Q: What are the target and the starting binder?

A: The target is a bacteriocin immunity protein from Lactobacillales, or possibly one domain of it: MAKQEKRSLIAYLESFDLQSNVENDLLKNALTQLNNKQSEQKVLHDLCSGFRDLAIAQNISKDGLALYTQLQKPNFSSDFARSFNLWI

The binder is a nanobody that starts as: QVQLQESGGGLVQPGGSLRLSCAASGTPLSNSAMGWYRQAPGKERELVASIKIFGRTKYAESVEGRFTISRDNVKNTLYLQMNSLKPEDTAMYYCRDAVFDSWGQGTQVTVSS

Co-folded model of the target and the binder:
């Protein structure tokens, strides 16, 4: 089941509908990369960097900032190993 | 493991109301997109209502204006308020966590005069 871990992250990112077209474009690009079998670590790093750039430019929505905060958590990626990982 | 348990189904007359509940465990509902689906005999399962992580909702055209999806993050419970029920709403109703692709066992809603 090589697809299950990426499918969970894909499902998570698909679960956001942000009011900013720029922010939704960041999500769309990340989803495209995941569907092209790019590394989840690299995709998340790039997505986080994109939201950081928006925050620095003061072009980040309230919901975008909330997502960016989630992406910065040290154990963010452990959410997508829940059935595999012991959720402490 | 995400576990979902539906309740609140039953037999109701046309024009009546029901409120379905879906108690979730294993993950906070605030971290997931959730949905209600239904399946009538001989038909495919269809989305009825969904709620995204930041609270945006979507409804099937056949139920819009009559059904309301909501959640209570303190109780970790998803709800479906169903008003103005019609016989065509008769189905098994399922709760789903889209992030983990987890389903409940379903609760039967029967609308019959």
């Amino acid at each position: 089941m090589a697809k299950q871990e990426k499918r969970s992250l894909i499902a998570y990112l698909e679960s956001f509908d942000l009011q900013s077209n720029v922010e939704n474009d960041l999500l769309k690009n990340a989803l495209t990369q995941l569907n092209n079998k790019q590394s989840e670590q690299k995709v998340l790093h790039d997505l986080c960097s994109g939201f950081r750039d928006l925050a620095i430019a003061q072009n980040i929505s309230k919901d975008g900032l909330a997502l960016y905060t989630q992406l910065q958590k040290p154990n963010f990626s452990s959410d997508f190993a829940r059935s595999f990982n012991l959720w402490i | 493991q995400v576990q979902l348990q539906e309740s609140g189904g039953g037999l109701v007359q046309p024009g009546g109301s029901l409120r379905l509940s879906c108690a979730a465990s294993g993950t906070p509902l605030s971290n997931s997109a959730m949905g209600w689906y239904r399946q009538a005999p001989g038909k495919e399962r269809e989305l009825v209502a969904s709620i995204k992580i930041f609270g945006r909702t979507k409804y099937a055209e056949s139920v819009e204006g009559r059904f309301t999806i909501s959640r209570d993050n303190v109780k970790n419970t998803l709800y479906l308020q169903m008003n103005s029920l019609k016989p065509e709403d008769t189905a098994m109703y399922y709760c789903r966590d889209a992030v983990f692709d987890s389903w409940g066992q379903g609760t039967q809603v029967t609308v019959s005069s």

Numbering runs sequentially along each chain, not by an antibody scheme. All structures and binding outcomes here are computed predictions, not assay measurements.

Q: Where does the nanobody sit?

A: On a helix bearing the target's Tyr12, Glu14 and Ser15, and the following loop, Phe16 to Gln19. CDR2 makes most of the contacts, with the binder's Phe54 also reaching Asp63, Ala66 and Leu67 on another helix.

Q: The binder's Lys52, in CDR2, hydrogen-bonds to the backbone of the target's Glu14 and rests against Ser15. Would it bind better or worse after K52N?

A: Worse, apparently: the prediction no longer settles on a reliable pose. Asparagine may be too short to replace lysine's contacts. The starting design remains the running best.

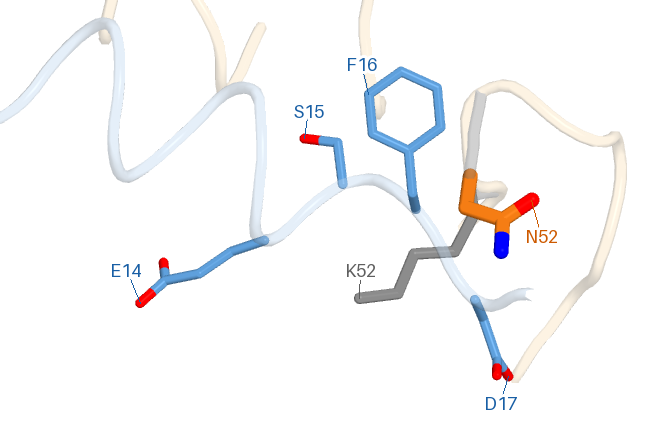
K52N laid onto the earlier design's pose near the target's Glu14 to Asp17, with the old side chain gray, the new one orange and target residues blue. In every panel, a dashed line is a polar contact in that particular model; the description keeps to bonds found in a majority of the models.

Q: Would K52F, at the same lysine, tighten or loosen the grip?

A: Tighten it, by prediction, so this mutant becomes the running best. Phe52 gives up the hydrogen bond but lies against the target's Ser15, Phe16 and Asp17, and the binder's Ala33 gains a backbone hydrogen bond to Ser15. A broad ring probably covers this stretch better than a flexible, charged chain.

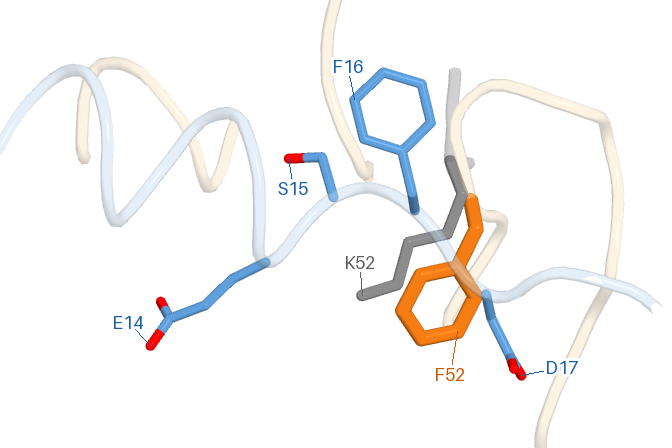
K52F beside the target's Glu14 to Asp17.

Q: The binder's Ser32, in CDR1, only grazes the target's Ser15. Does S32Y improve complementarity?

A: No, predicted binding worsens, and no dependable pose emerges. There may be too little room for a ring here. Ser32 stays.

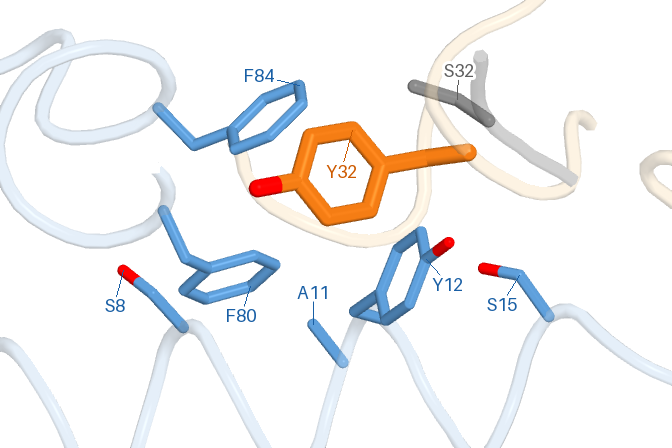
S32Y with the target's Ala11, Tyr12, Ser15 and Phe84.

Q: The binder's Asp101, in CDR3, has no consistent target contact. Would swapping the running best for the D101E mutant improve our hit?

A: No, it is a predicted setback, and Asp101 stays. Glutamate keeps the charge and makes no lasting contact either, so the contacts don't explain the loss.

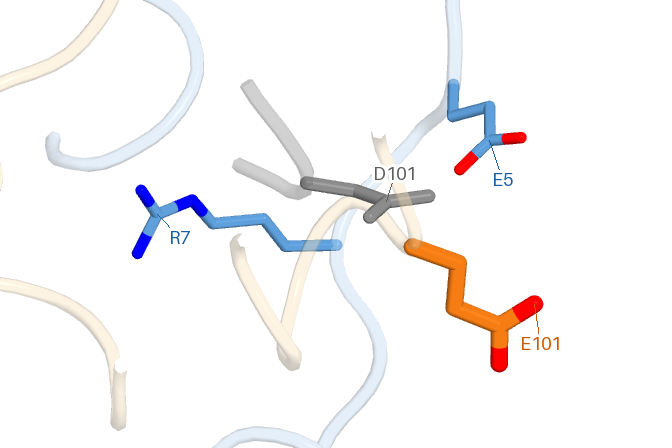
D101E with the target's Glu5 and Arg7.

Q: In CDR1, Thr27 brushes the target's Trp87 and Ala33 holds Ser15, while Phe52 covers Ser15 to Asp17. Might a mutant with T27R, A33S and F52R be expected to bind more poorly?

A: Yes, much poorer binding is expected, with no trustworthy pose, so none is kept. Losing the ring at 52 is a plausible cause, but the three edits can't be separated.

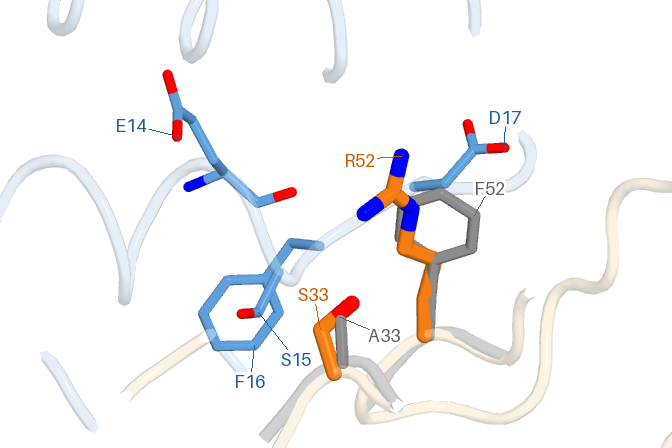
F52R and A33S laid onto the earlier design's pose near the target's Glu14 to Asp17.

Q: Asn31 in CDR1 grazes the target's Tyr12. In CDR3, Ala98 grazes Ala11 and Phe100 leans on Phe84. Would binding be better or worse after N31D, A98P and F100W?

A: Better, in the prediction, and all three join the running best. Trp100 lies along the target's Glu5, Lys6 and Arg7, while the binder's Val99 gains contact with Tyr12 and a backbone-to-backbone hydrogen bond with Ser8. Asp31 lightly touches the target's Arg7 and Tyr12, and Pro98 its Ser8 and Ala11. Tryptophan's wide ring may suit those long side chains, proline may stiffen CDR3, and aspartate may complement Arg7, but no single edit can take the credit.

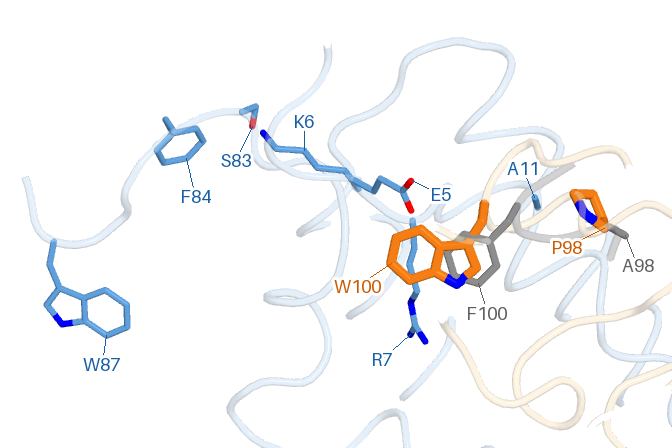
F100W and A98P with the target's Glu5 to Arg7, Ala11 and Phe84.

Q: The binder's Leu29, in CDR1, has no regular contact with the target. Would L29V tighten or loosen the grip?

A: It is predicted to tighten it, and Val29 is carried forward. Valine makes no steady contact either, so any effect is presumably indirect, perhaps through the shape of CDR1.

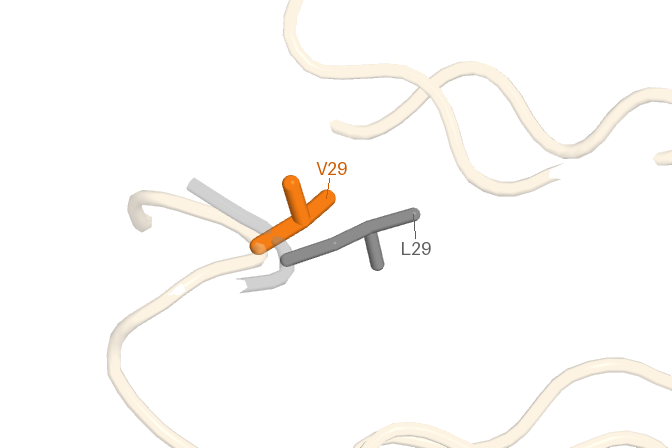
L29V, with no target residue close enough to be drawn.

Q: Ser32 skims the target's Ser15, Phe52 covers Ser15 to Asp17, and Phe54 nestles among Phe16, Leu18, Asp63, Ala66 and Leu67. Do S32D, F52L and F54V improve complementarity?

A: No, predicted binding worsens sharply and the pose becomes uncertain, so all are dropped. Shrinking both rings probably leaves surface uncovered, including the largely hydrophobic patch around the binder's Phe54, though the new charge at 32 could also contribute.

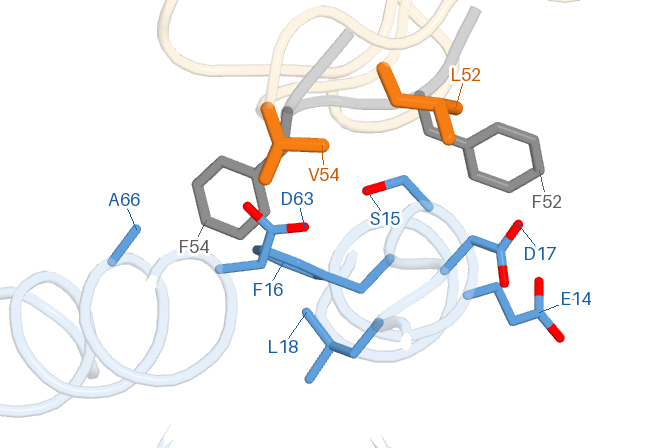
F54V and F52L with the target's Ser15 to Leu18, Asp63 and Ala66.

Q: Besides Phe52 on that stretch, the binder has Pro98 just reaching Ser8 and Ala11, and Trp100 on Glu5 to Arg7. Would moving to the F52K, P98E and W100F mutant improve our hit?

A: No, it is a large predicted setback, without a reliable pose, and the running best stands. Restoring the starting residues at 52 and 100 probably weakens two parts of the interface at once. The share due to Glu98 is unknown.

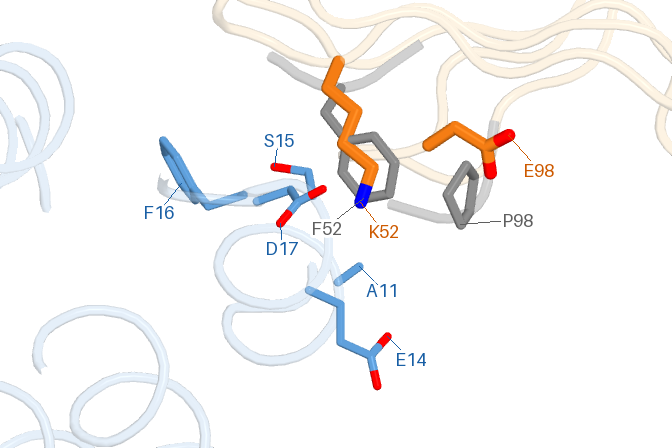
F52K and P98E with the target's Ala11 and Glu14 to Asp17.

Q: The binder's Val99 sits against the target's Arg7, Ala11 and Tyr12, and pairs backbones with Ser8. Might V99R be expected to bind more poorly?

A: Yes, far more poorly by prediction, so Val99 stays. Arg99 only skims the target's Glu5 to Arg7 and Ala11, and the backbone hydrogen bond goes. The binder's Ile53 also loses Tyr12, and Trp100 loses Lys6 and Arg7. A long, positive side chain likely fits badly in a snug spot beside the target's own positive residues.

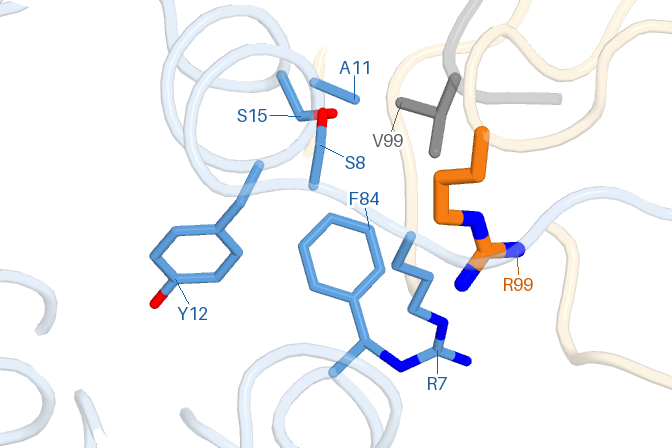
V99R with the target's Arg7, Ser8, Ala11 and Tyr12.

Q: The binder's Ala33 both touches and hydrogen-bonds to the target's Ser15. Better or worse after A33G?

A: Neither, predicted binding should be similar, and Ala33 is retained. Glycine loses the packing but keeps the hydrogen bond, which comes from the backbone. The methyl group seems to add little.

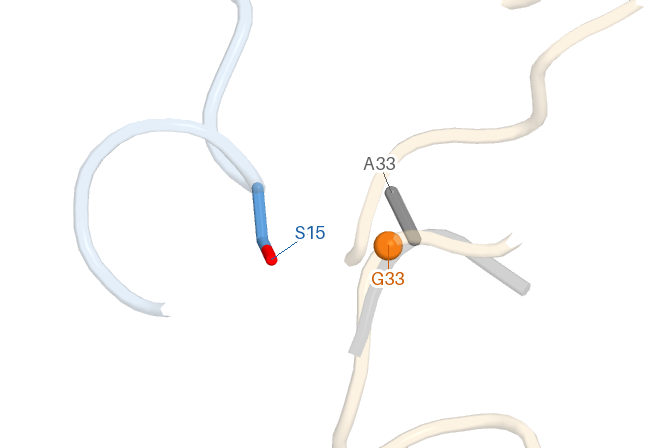
A33G beside the target's Ser15.

Q: Take Phe52 and Trp100 again, each spread over its target loop, and the lightly touching Pro98. Would F52R, P98A and W100Y tighten or loosen the grip?

A: Loosen it greatly, in the prediction, leaving no clear pose, so none is adopted. Tyrosine keeps an aromatic ring at 100, but with the other two positions changed, whether it could stand in for tryptophan remains open.

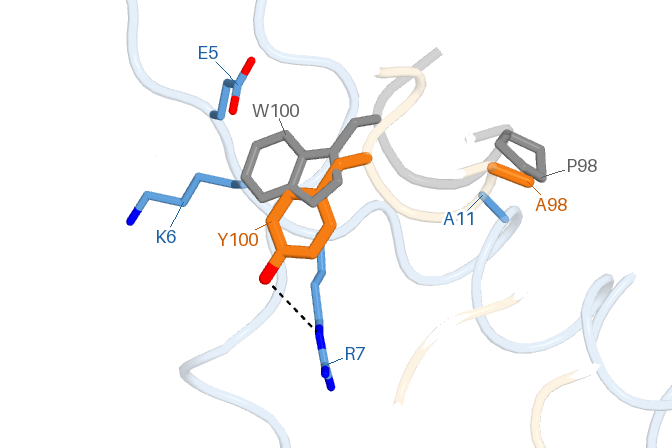
W100Y and P98A with the target's Glu5 to Arg7 and Ala11.

Q: Does F52P alone, replacing the ring over the target's Ser15 to Asp17, improve complementarity?

A: No, modelled binding is far worse and the placement is unreliable. Proline offers much less surface and may distort CDR2. Phe52 stays.

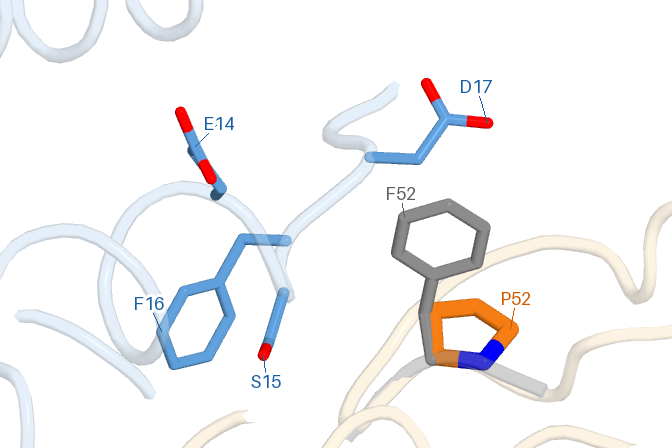
F52P beside the target's Glu14 to Asp17.

Q: The binder's Ile53 contacts the target's Tyr12, Ser15 and Phe16, and pairs backbones with Ser15. Would switching to I53P improve our hit?

A: No, a major setback is predicted, with no settled pose, and Ile53 stays. Proline lacks the backbone NH that may supply the hydrogen bond, and probably fills the space by the two aromatic rings less well.

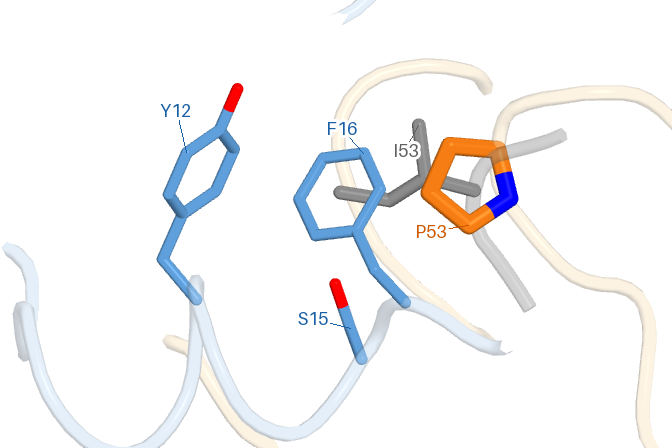
I53P with the target's Tyr12, Ser15 and Phe16.

Q: Back at Ser32, with its light touch on the target's Ser15, might S32T be expected to bind more poorly?

A: Yes, much poorer binding is expected, so serine stays. Thr32 still grazes Ser15, but the binder's Arg56 loses the target's Gln19, and Trp100 loses Glu5. Together with the tyrosine result, this suggests that extra bulk here shifts the binder.

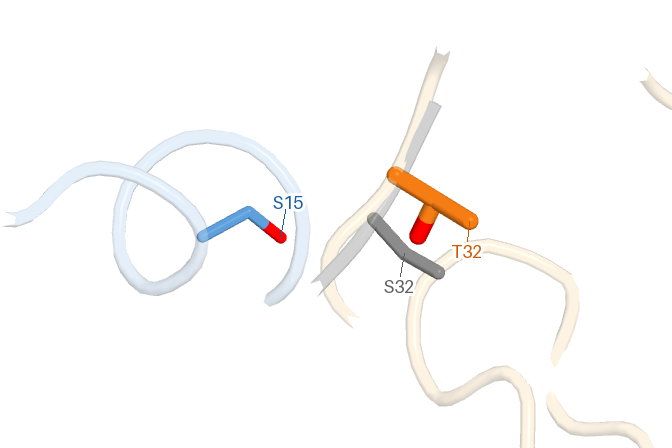
S32T beside the target's Ser15.

Q: With Phe52 on Ser15 to Asp17, Pro98 near Ser8 and Ala11, and Trp100 on Glu5 to Arg7, would binding be better or worse after F52K, P98L and W100F?

A: Far worse, apparently, and the prediction offers no dependable pose. Leucine at 98 gives the same kind of result as glutamate did, which points toward what the mutants share: the loss of Phe52, Pro98 and Trp100.

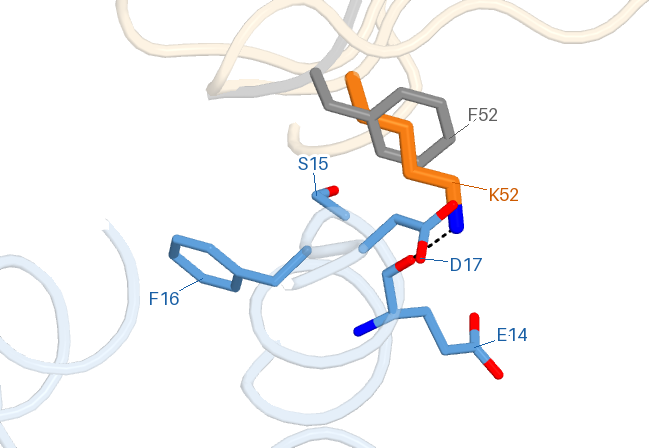
F52K beside the target's Glu14 to Asp17.

Q: Which design is best overall?

A: The one carrying L29V, N31D, K52F, A98P and F100W. It is predicted to bind far better than the start, with moderate confidence in its interface. Its sequence is: QVQLQESGGGLVQPGGSLRLSCAASGTPVSDSAMGWYRQAPGKERELVASIFIFGRTKYAESVEGRFTISRDNVKNTLYLQMNSLKPEDTAMYYCRDPVWDSWGQGTQVTVSS

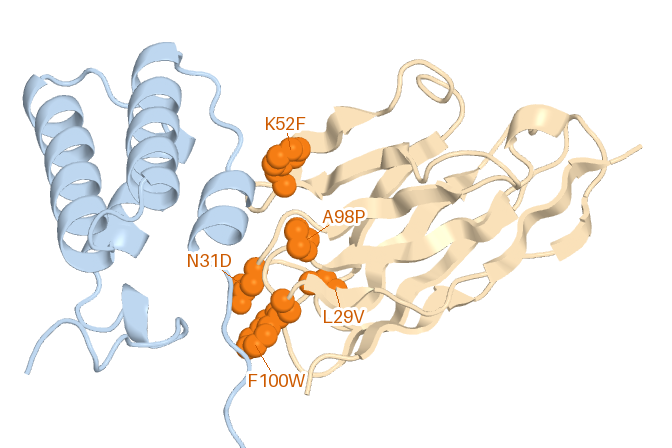
The final complex, with the target pale blue, the binder pale orange and side chains that differ from the start as orange spheres.

Q: What does this target want from a binder?

A: The predictions favor a hydrophobic CDR2: an aromatic ring at 52 over the target's Ser15 to Asp17, Ile53 against Tyr12 and Phe16, and Phe54 in the patch around Leu18 and Leu67. Alongside, the binder's Arg56 rests on Asp17 and Gln19, and its Lys58 forms a salt bridge with Asp17, though neither is tested by an edit.

In CDR3, they favor a compact Val99 against the target's Ala11 and Tyr12, and Trp100 along Glu5 to Arg7, the latter supported only together with Pro98 and Asp31. Backbone hydrogen bonds tie binder positions 33 and 53 to Ser15, and 99 to Ser8. CDR1 does best with valine at 29, serine at 32 and alanine or glycine at 33.

They disfavor losing the ring at 52, proline at 53, arginine at 99, extra bulk at 32 and glutamate at 101.